# Pairing strands with a WbuC family cupin

A site built largely of β-strands poses a double chemical problem. Its backbone amides and carbonyls need precisely aligned hydrogen-bond partners, while its nonpolar side chains need covering without stranding the charges beside them. The target here, a WbuC family cupin fold metalloprotein from Gammaproteobacteria, presents such a site to a 67-residue minibinder.

Target sequence: MIWINHAAPGTYVRPHRHPHTFELLLPLRGRFVVLNFDDRGTVTHRAILGETCTVLEMAAGTWHAVLSLDTGGIIFEVKHGGYQPVAADDYAHWAPAEGEPGTTELMAWYAQAQVGDSTFAV

Starting binder: QDEIKPYKIRVNFKNEETNKKYELIIYLIILIDKNGDITVLDLIIYIKPEDGDPDKLNFLVQIKIFQ

The binder's fourth strand, residues 59 to 66, forms backbone hydrogen bonds with the target's N-terminal segment and with its stretch from Gly72 to Gly81. The other strands cover nearby nonpolar surface.

All structures, and all judgments that binding rises, falls or holds, come from computation rather than measurement. Each step alters the parent, the best design so far, and is compared with it.

## Step 1: p.Ile38Val

Ile38, on the binder's third strand, rests against target Ile74. Shortening it to valine comes out ahead in the prediction and is kept. Val38 still meets Ile74, and binder Ile32 now does too, so removing a methyl group may let the neighboring strand settle closer.

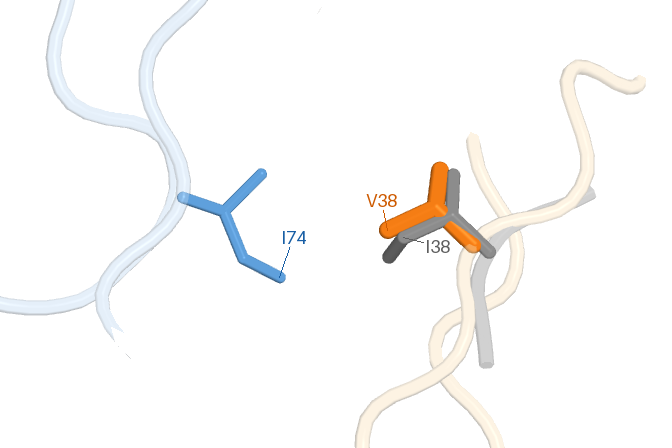
The p.Ile38Val change beside target Ile74, with the old side chain gray, the new one orange and the target blue. These views use one predicted model apiece and draw its polar contacts as dashes; some don't hold up in repeat predictions, and the text doesn't count them.

## Step 2: p.Gln62Arg

In the fourth strand, Gln62 touches target Trp3, hydrogen-bonds to Lys79 and pairs with the backbone of Glu77. Arginine is predicted to diminish binding sharply, and the parent stands. No reliable pose emerges, so repulsion from target Lys79 is only a possible cause.

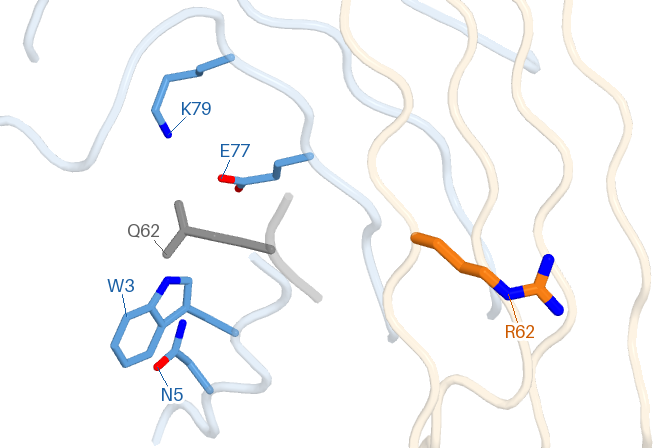
The p.Gln62Arg change, overlaid on the parent's pose, near target Trp3, Asn5, Glu77 and Lys79.

## Step 3: p.Leu60Phe + p.Gln62Arg

The same arginine now accompanies a change at Leu60, which contacts target Tyr83 and pairs with the backbones of Lys79 and Gly81. The modelled interaction gets stronger, and both changes carry forward.

Phe60 adds packing against target Trp3 and Lys79. Arg62 forms a salt bridge with target Glu77, which binder Lys64 gives up, although it lies near the positive Lys79. Since arginine alone fares badly, the broad aromatic ring appears to make the difference.

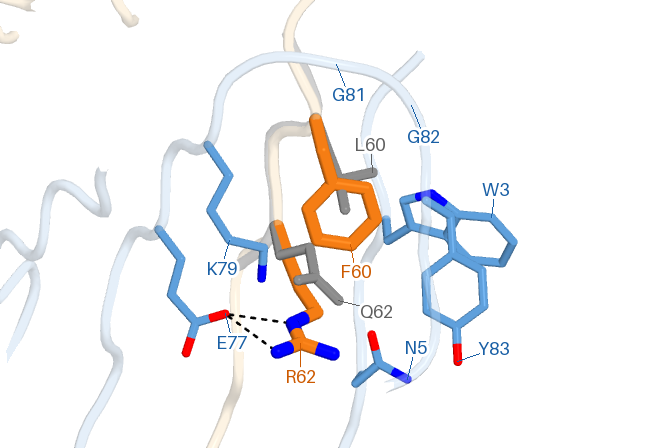
The p.Leu60Phe + p.Gln62Arg changes among target Trp3, Glu77, Lys79 and Tyr83.

## Step 4: p.Asn58Glu + p.Val61Phe

Loop residue Asn58 bonds through its backbone to target Gly81, while Val61 contacts target Ile2, Phe76 and Val78. The pair is strongly disfavored by the calculation and is dropped. With no dependable pose, this step alone cannot apportion the loss.

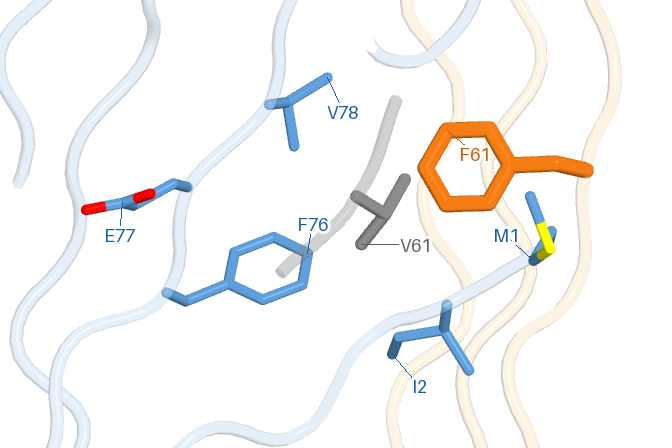
The p.Val61Phe change, overlaid on the parent's pose, near target Ile2, Phe76 and Val78.

## Step 5: p.Val61Phe

Val61, in that same nonpolar cluster, now changes alone. Phenylalanine is expected to enhance affinity and joins the parent. It keeps the same neighbors and the backbone pairing with target Trp3, probably filling the space more fully, while contacts elsewhere rearrange.

This implicates Glu58 in the preceding loss. Asparagine readily adopts turn conformations that may be harder for glutamate.

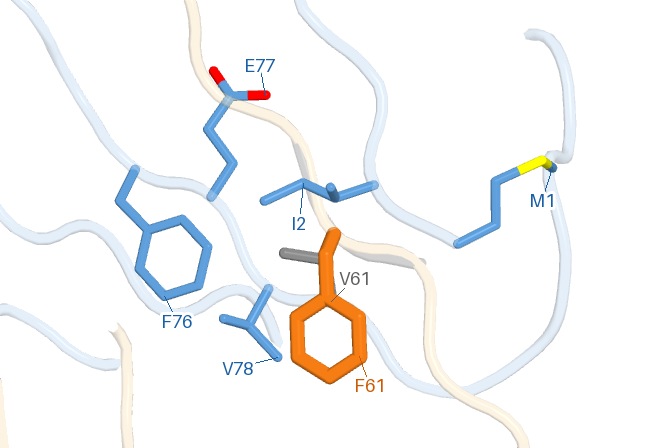
The p.Val61Phe change beside target Ile2, Phe76 and Val78.

## Step 6: p.Phe59His + p.Arg62Asp

Phe59 lies against target Phe22 and His80, and Arg62 holds the salt bridge to target Glu77. The variant comes out far behind in the prediction and is discarded. Its placement is uncertain, but aspartate could repel Glu77 and histidine offers a more polar ring, so either may contribute.

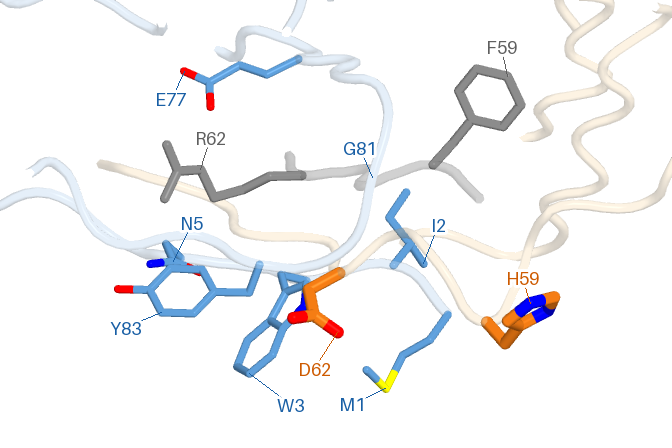
The p.Phe59His + p.Arg62Asp changes, overlaid on the parent's pose, with target Trp3, Asn5, Glu77 and Tyr83.

## Step 7: p.Leu43Phe + p.Phe60Leu

Third-strand Leu43 only grazes target Ile2, whereas Phe60 covers target Trp3, Lys79 and Tyr83. Swapping the two is expected to reduce affinity greatly, so the parent remains. No convincing complex results. Leu60 again accompanies Arg62, as in step 2, which points toward the lost ring, though crowding by Phe43 cannot be excluded.

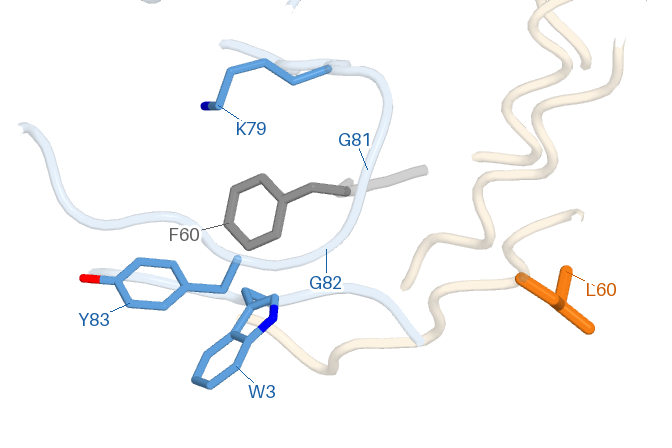
The p.Phe60Leu change, overlaid on the parent's pose, near target Trp3, Lys79 and Tyr83.

## Step 8: p.Val11Leu

On the first strand, Val11 meets target Leu24 and Glu57. With leucine the modelled interaction gets much weaker, and valine stays. Leu11 retains Leu24 but loses Glu57. Its longer side chain may fit this parent poorly, although so small a contact difference hardly explains the drop.

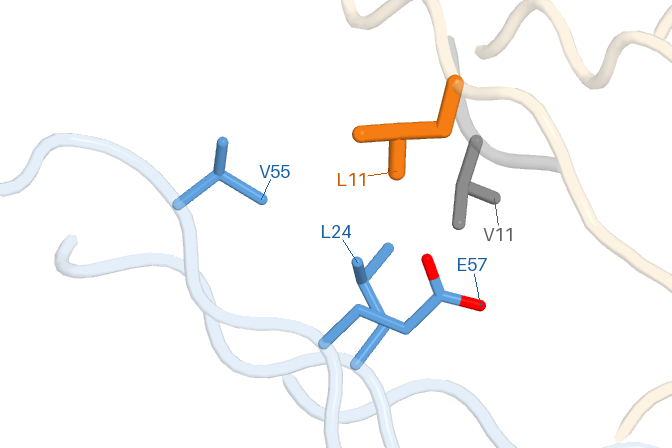
The p.Val11Leu change beside target Leu24, Val55 and Glu57.

## Step 9: p.Asn58Gly + p.Phe66Trp

Asn58 adjoins target Gly81, and Phe66, at the far end of the fourth strand, nestles among target Ala7, Phe32, Ser68 and Gly73. The calculation heavily disfavors the combination, which is set aside without a trustworthy pose. Glycine may loosen the loop, or tryptophan may be too large.

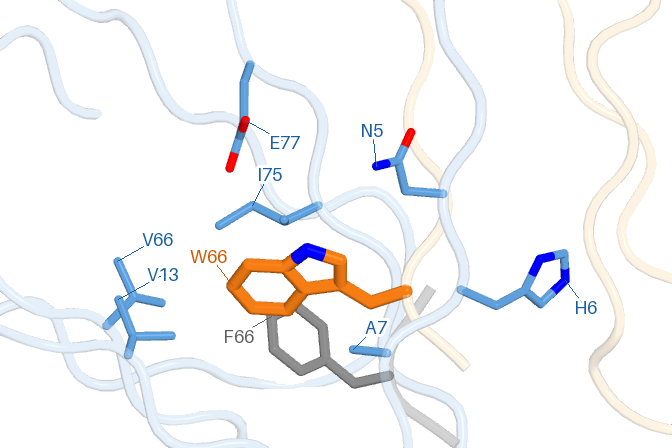
The p.Phe66Trp change, overlaid on the parent's pose, near target Asn5, His6, Ala7 and Ile75.

## Step 10: p.Arg62Gln

Arg62, which touches target Trp3 and Asn5 and bridges to Glu77, reverts to glutamine. Predicted binding is essentially unchanged, and the parent keeps arginine. Gln62 hydrogen-bonds to Asn5 and Glu77, while binder Lys64 regains its salt bridge to Glu77. One polar arrangement seems to substitute for another.

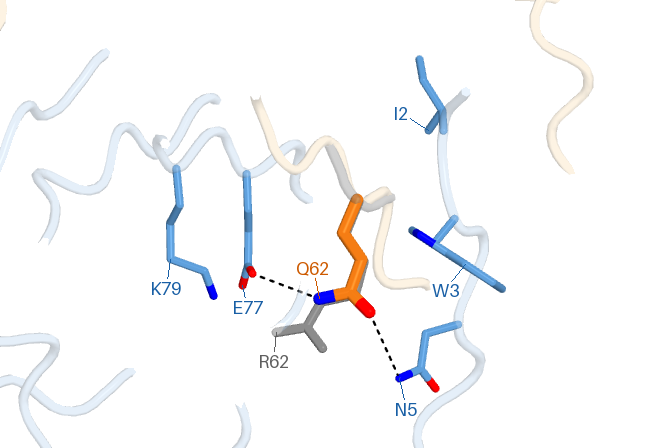
The p.Arg62Gln change among target Trp3, Asn5, Glu77 and Lys79.

## Step 11: p.Asp37Ser + p.Val38Met

On the third strand, Asp37 hydrogen-bonds to target His6 and Val38 contacts target Ile74. These changes are predicted to diminish binding severely and are not retained.

Ser37 makes no lasting contact, and Met38 reaches target Gly72 as well as Ile74. The binder shifts, and its Lys5 and Tyr7 lose their hydrogen bonds to the backbone of target Leu28. Added bulk, the lost His6 bond or both could displace it.

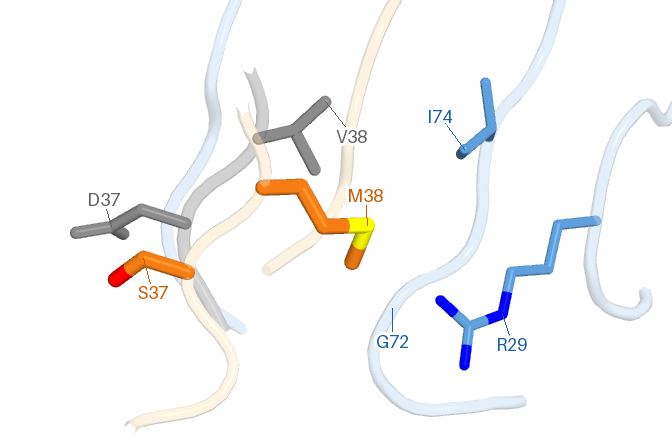
The p.Asp37Ser + p.Val38Met changes near target Arg29, Gly72 and Ile74, with the parent overlaid on the new pose.

## Step 12: p.Arg62Met

Methionine replaces Arg62, the salt-bridge partner of target Glu77. The variant comes out about level in the prediction, leaving the parent in place. Met62 preserves packing with target Trp3 and Asn5 and backbone pairing with Glu77, suggesting that the charge is dispensable here.

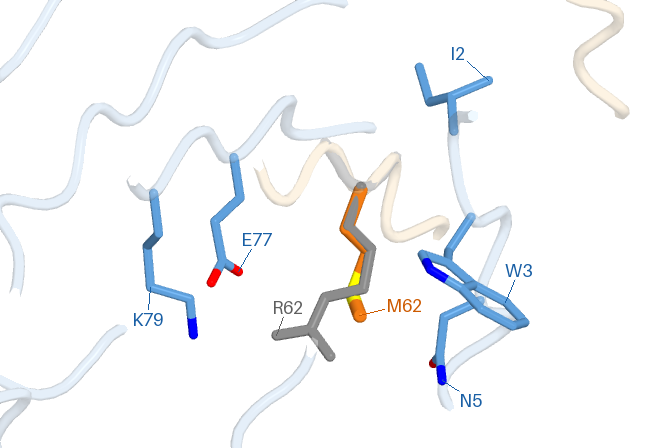
The p.Arg62Met change among target Trp3, Asn5, Glu77 and Lys79.

## Step 13: p.Ile47Val + p.Asp53Lys

Neither third-strand Ile47 nor loop residue Asp53 touches the target consistently. Together the changes are predicted to boost binding, and both are adopted.

The new residues make no steady contact either. Binder Tyr7 even loses its hydrogen bond to target Leu28, and binder Phe59 its contact with target Phe22. The contacts do not explain the gain, which might reflect the binder's own fold or charge.

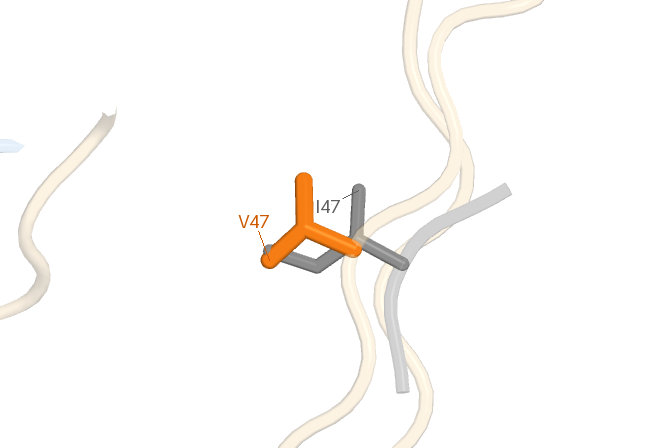
The p.Ile47Val change, with no target residue near enough to draw.

## Step 14: p.Gln1Asp

Gln1, at the binder's N-terminus, has no regular partner on the target. Aspartate leaves expected affinity about the same and is not adopted. It too finds no partner, which probably accounts for the indifference.

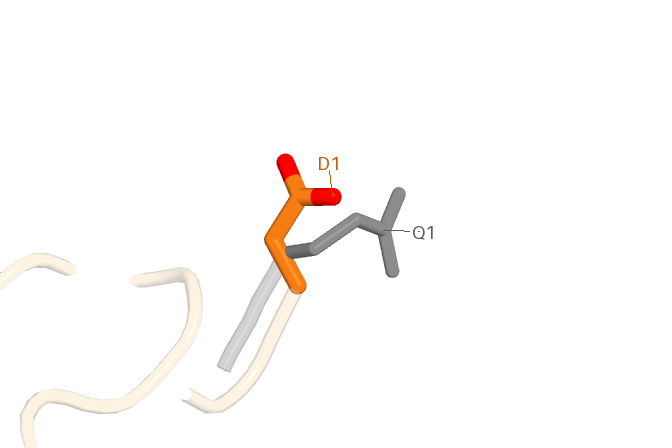
The p.Gln1Asp change, with no target residue in drawing range.

## Step 15: p.Val11Leu + p.Lys64Ile

Val11 now contacts target Phe22 and Leu24, while Lys64 pairs with the backbone of target Ile75. The modelled interaction holds roughly steady, and the parent is retained.

Leu11 keeps valine's neighbors, and Ile64 adds packing against Ile75. The contrast with step 8 could reflect compensation by Ile64 or a newer parent that accommodates leucine better.

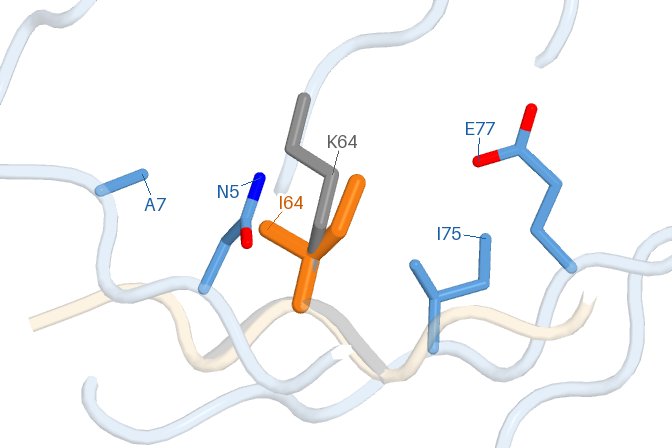
The p.Lys64Ile change beside target Asn5, Ala7, Ile75 and Glu77.

## Step 16: p.Phe59Tyr + p.Phe61Met

Phe59 leans on target His80, and Phe61 on target Ile2, Phe76 and Val78. This pair falls far behind in the prediction and is abandoned. Lacking a credible pose, one can only suggest that the tyrosine hydroxyl is hard to accommodate or that flexible methionine replaces a ring poorly.

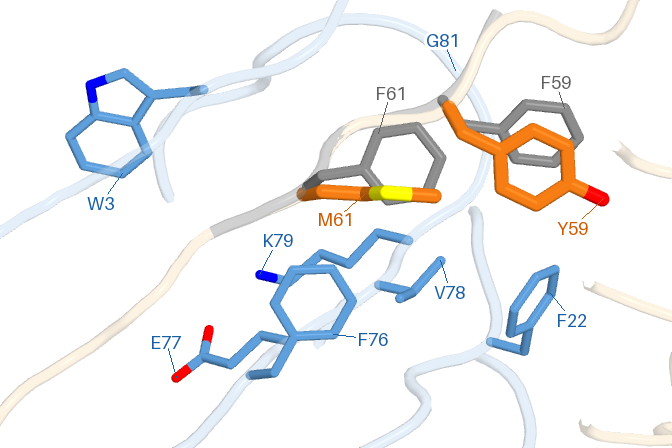
The p.Phe59Tyr + p.Phe61Met changes with target Trp3, Phe22, Phe76 and Val78.

## Step 17: p.Phe13Leu + p.Phe66Met

First-strand Phe13 touches target Phe22 and His80, while Phe66 sits by target Ala7, Phe32, Ser68 and Gly73. Replacing both rings is expected to reduce affinity substantially, so both stay.

Leu13 trades target His80 for Leu24 and Glu57. Met66 gains target Ile75 but loses Ala7 and the backbone bond to Gly72. The rings may fit better, though neither effect is isolated.

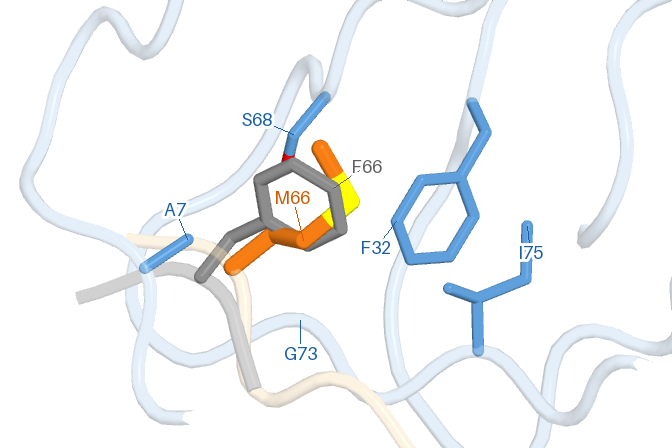
The p.Phe66Met change among target Ala7, Phe32, Ser68, Gly73 and Ile75.

## Step 18: p.Asn12Leu

First-strand Asn12 just brushes target Glu57. The calculation has no clear preference for leucine, and asparagine remains. Leu12 makes equally marginal contact, so this side chain probably contributes little.

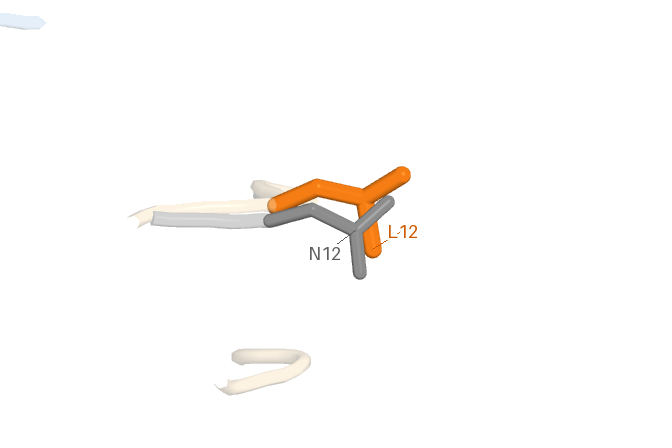
The p.Asn12Leu change, with no target residue close enough to show.

## The resulting design

The best design is that of step 13, carrying p.Ile38Val + p.Ile47Val + p.Asp53Lys + p.Leu60Phe + p.Val61Phe + p.Gln62Arg. It comes out far ahead of the starting binder in the prediction, with a confidently modelled interface.

Final binder: QDEIKPYKIRVNFKNEETNKKYELIIYLIILIDKNGDVTVLDLIIYVKPEDGKPDKLNFFFRIKIFQ

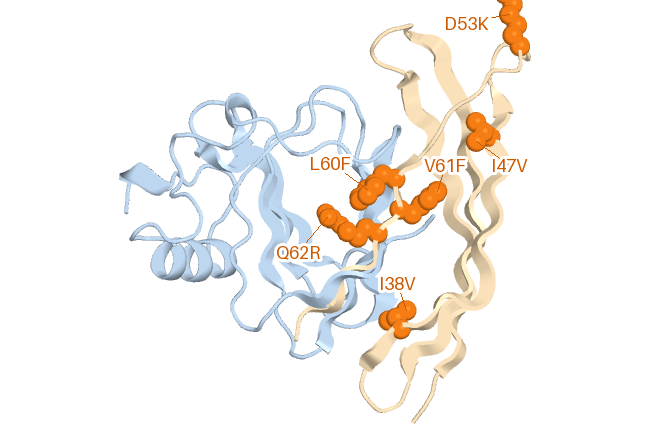
The whole final complex, with the target pale blue, the binder pale orange and the side chains that differ from the start as orange spheres.

## What this target asks of a binder

The predictions favor a strand that pairs with both target segments and carries well-fitted nonpolar side chains. Phenylalanine is preferred at binder position 60, against target Trp3, Lys79 and Tyr83, and at 61, against target Ile2, Phe76 and Val78. Binder Ile63 and Ile65, never varied, continue this packing. Keeping binder Phe13, Asp37, Asn58, Phe59 and Phe66 also looks prudent, although that evidence comes from paired changes.

Compact valine is favored at binder position 38 and is the safer choice at 11. With Phe60 and Phe61 present, position 62 accepts arginine, glutamine or methionine. Val47 and Lys53 help as a pair without steady target contact.

The calculations argue against Arg62 alongside Leu60 and against Glu58. Less certainly, they discourage an acid facing target Glu77, a more polar ring at binder position 59, and extra bulk at 38 or 66.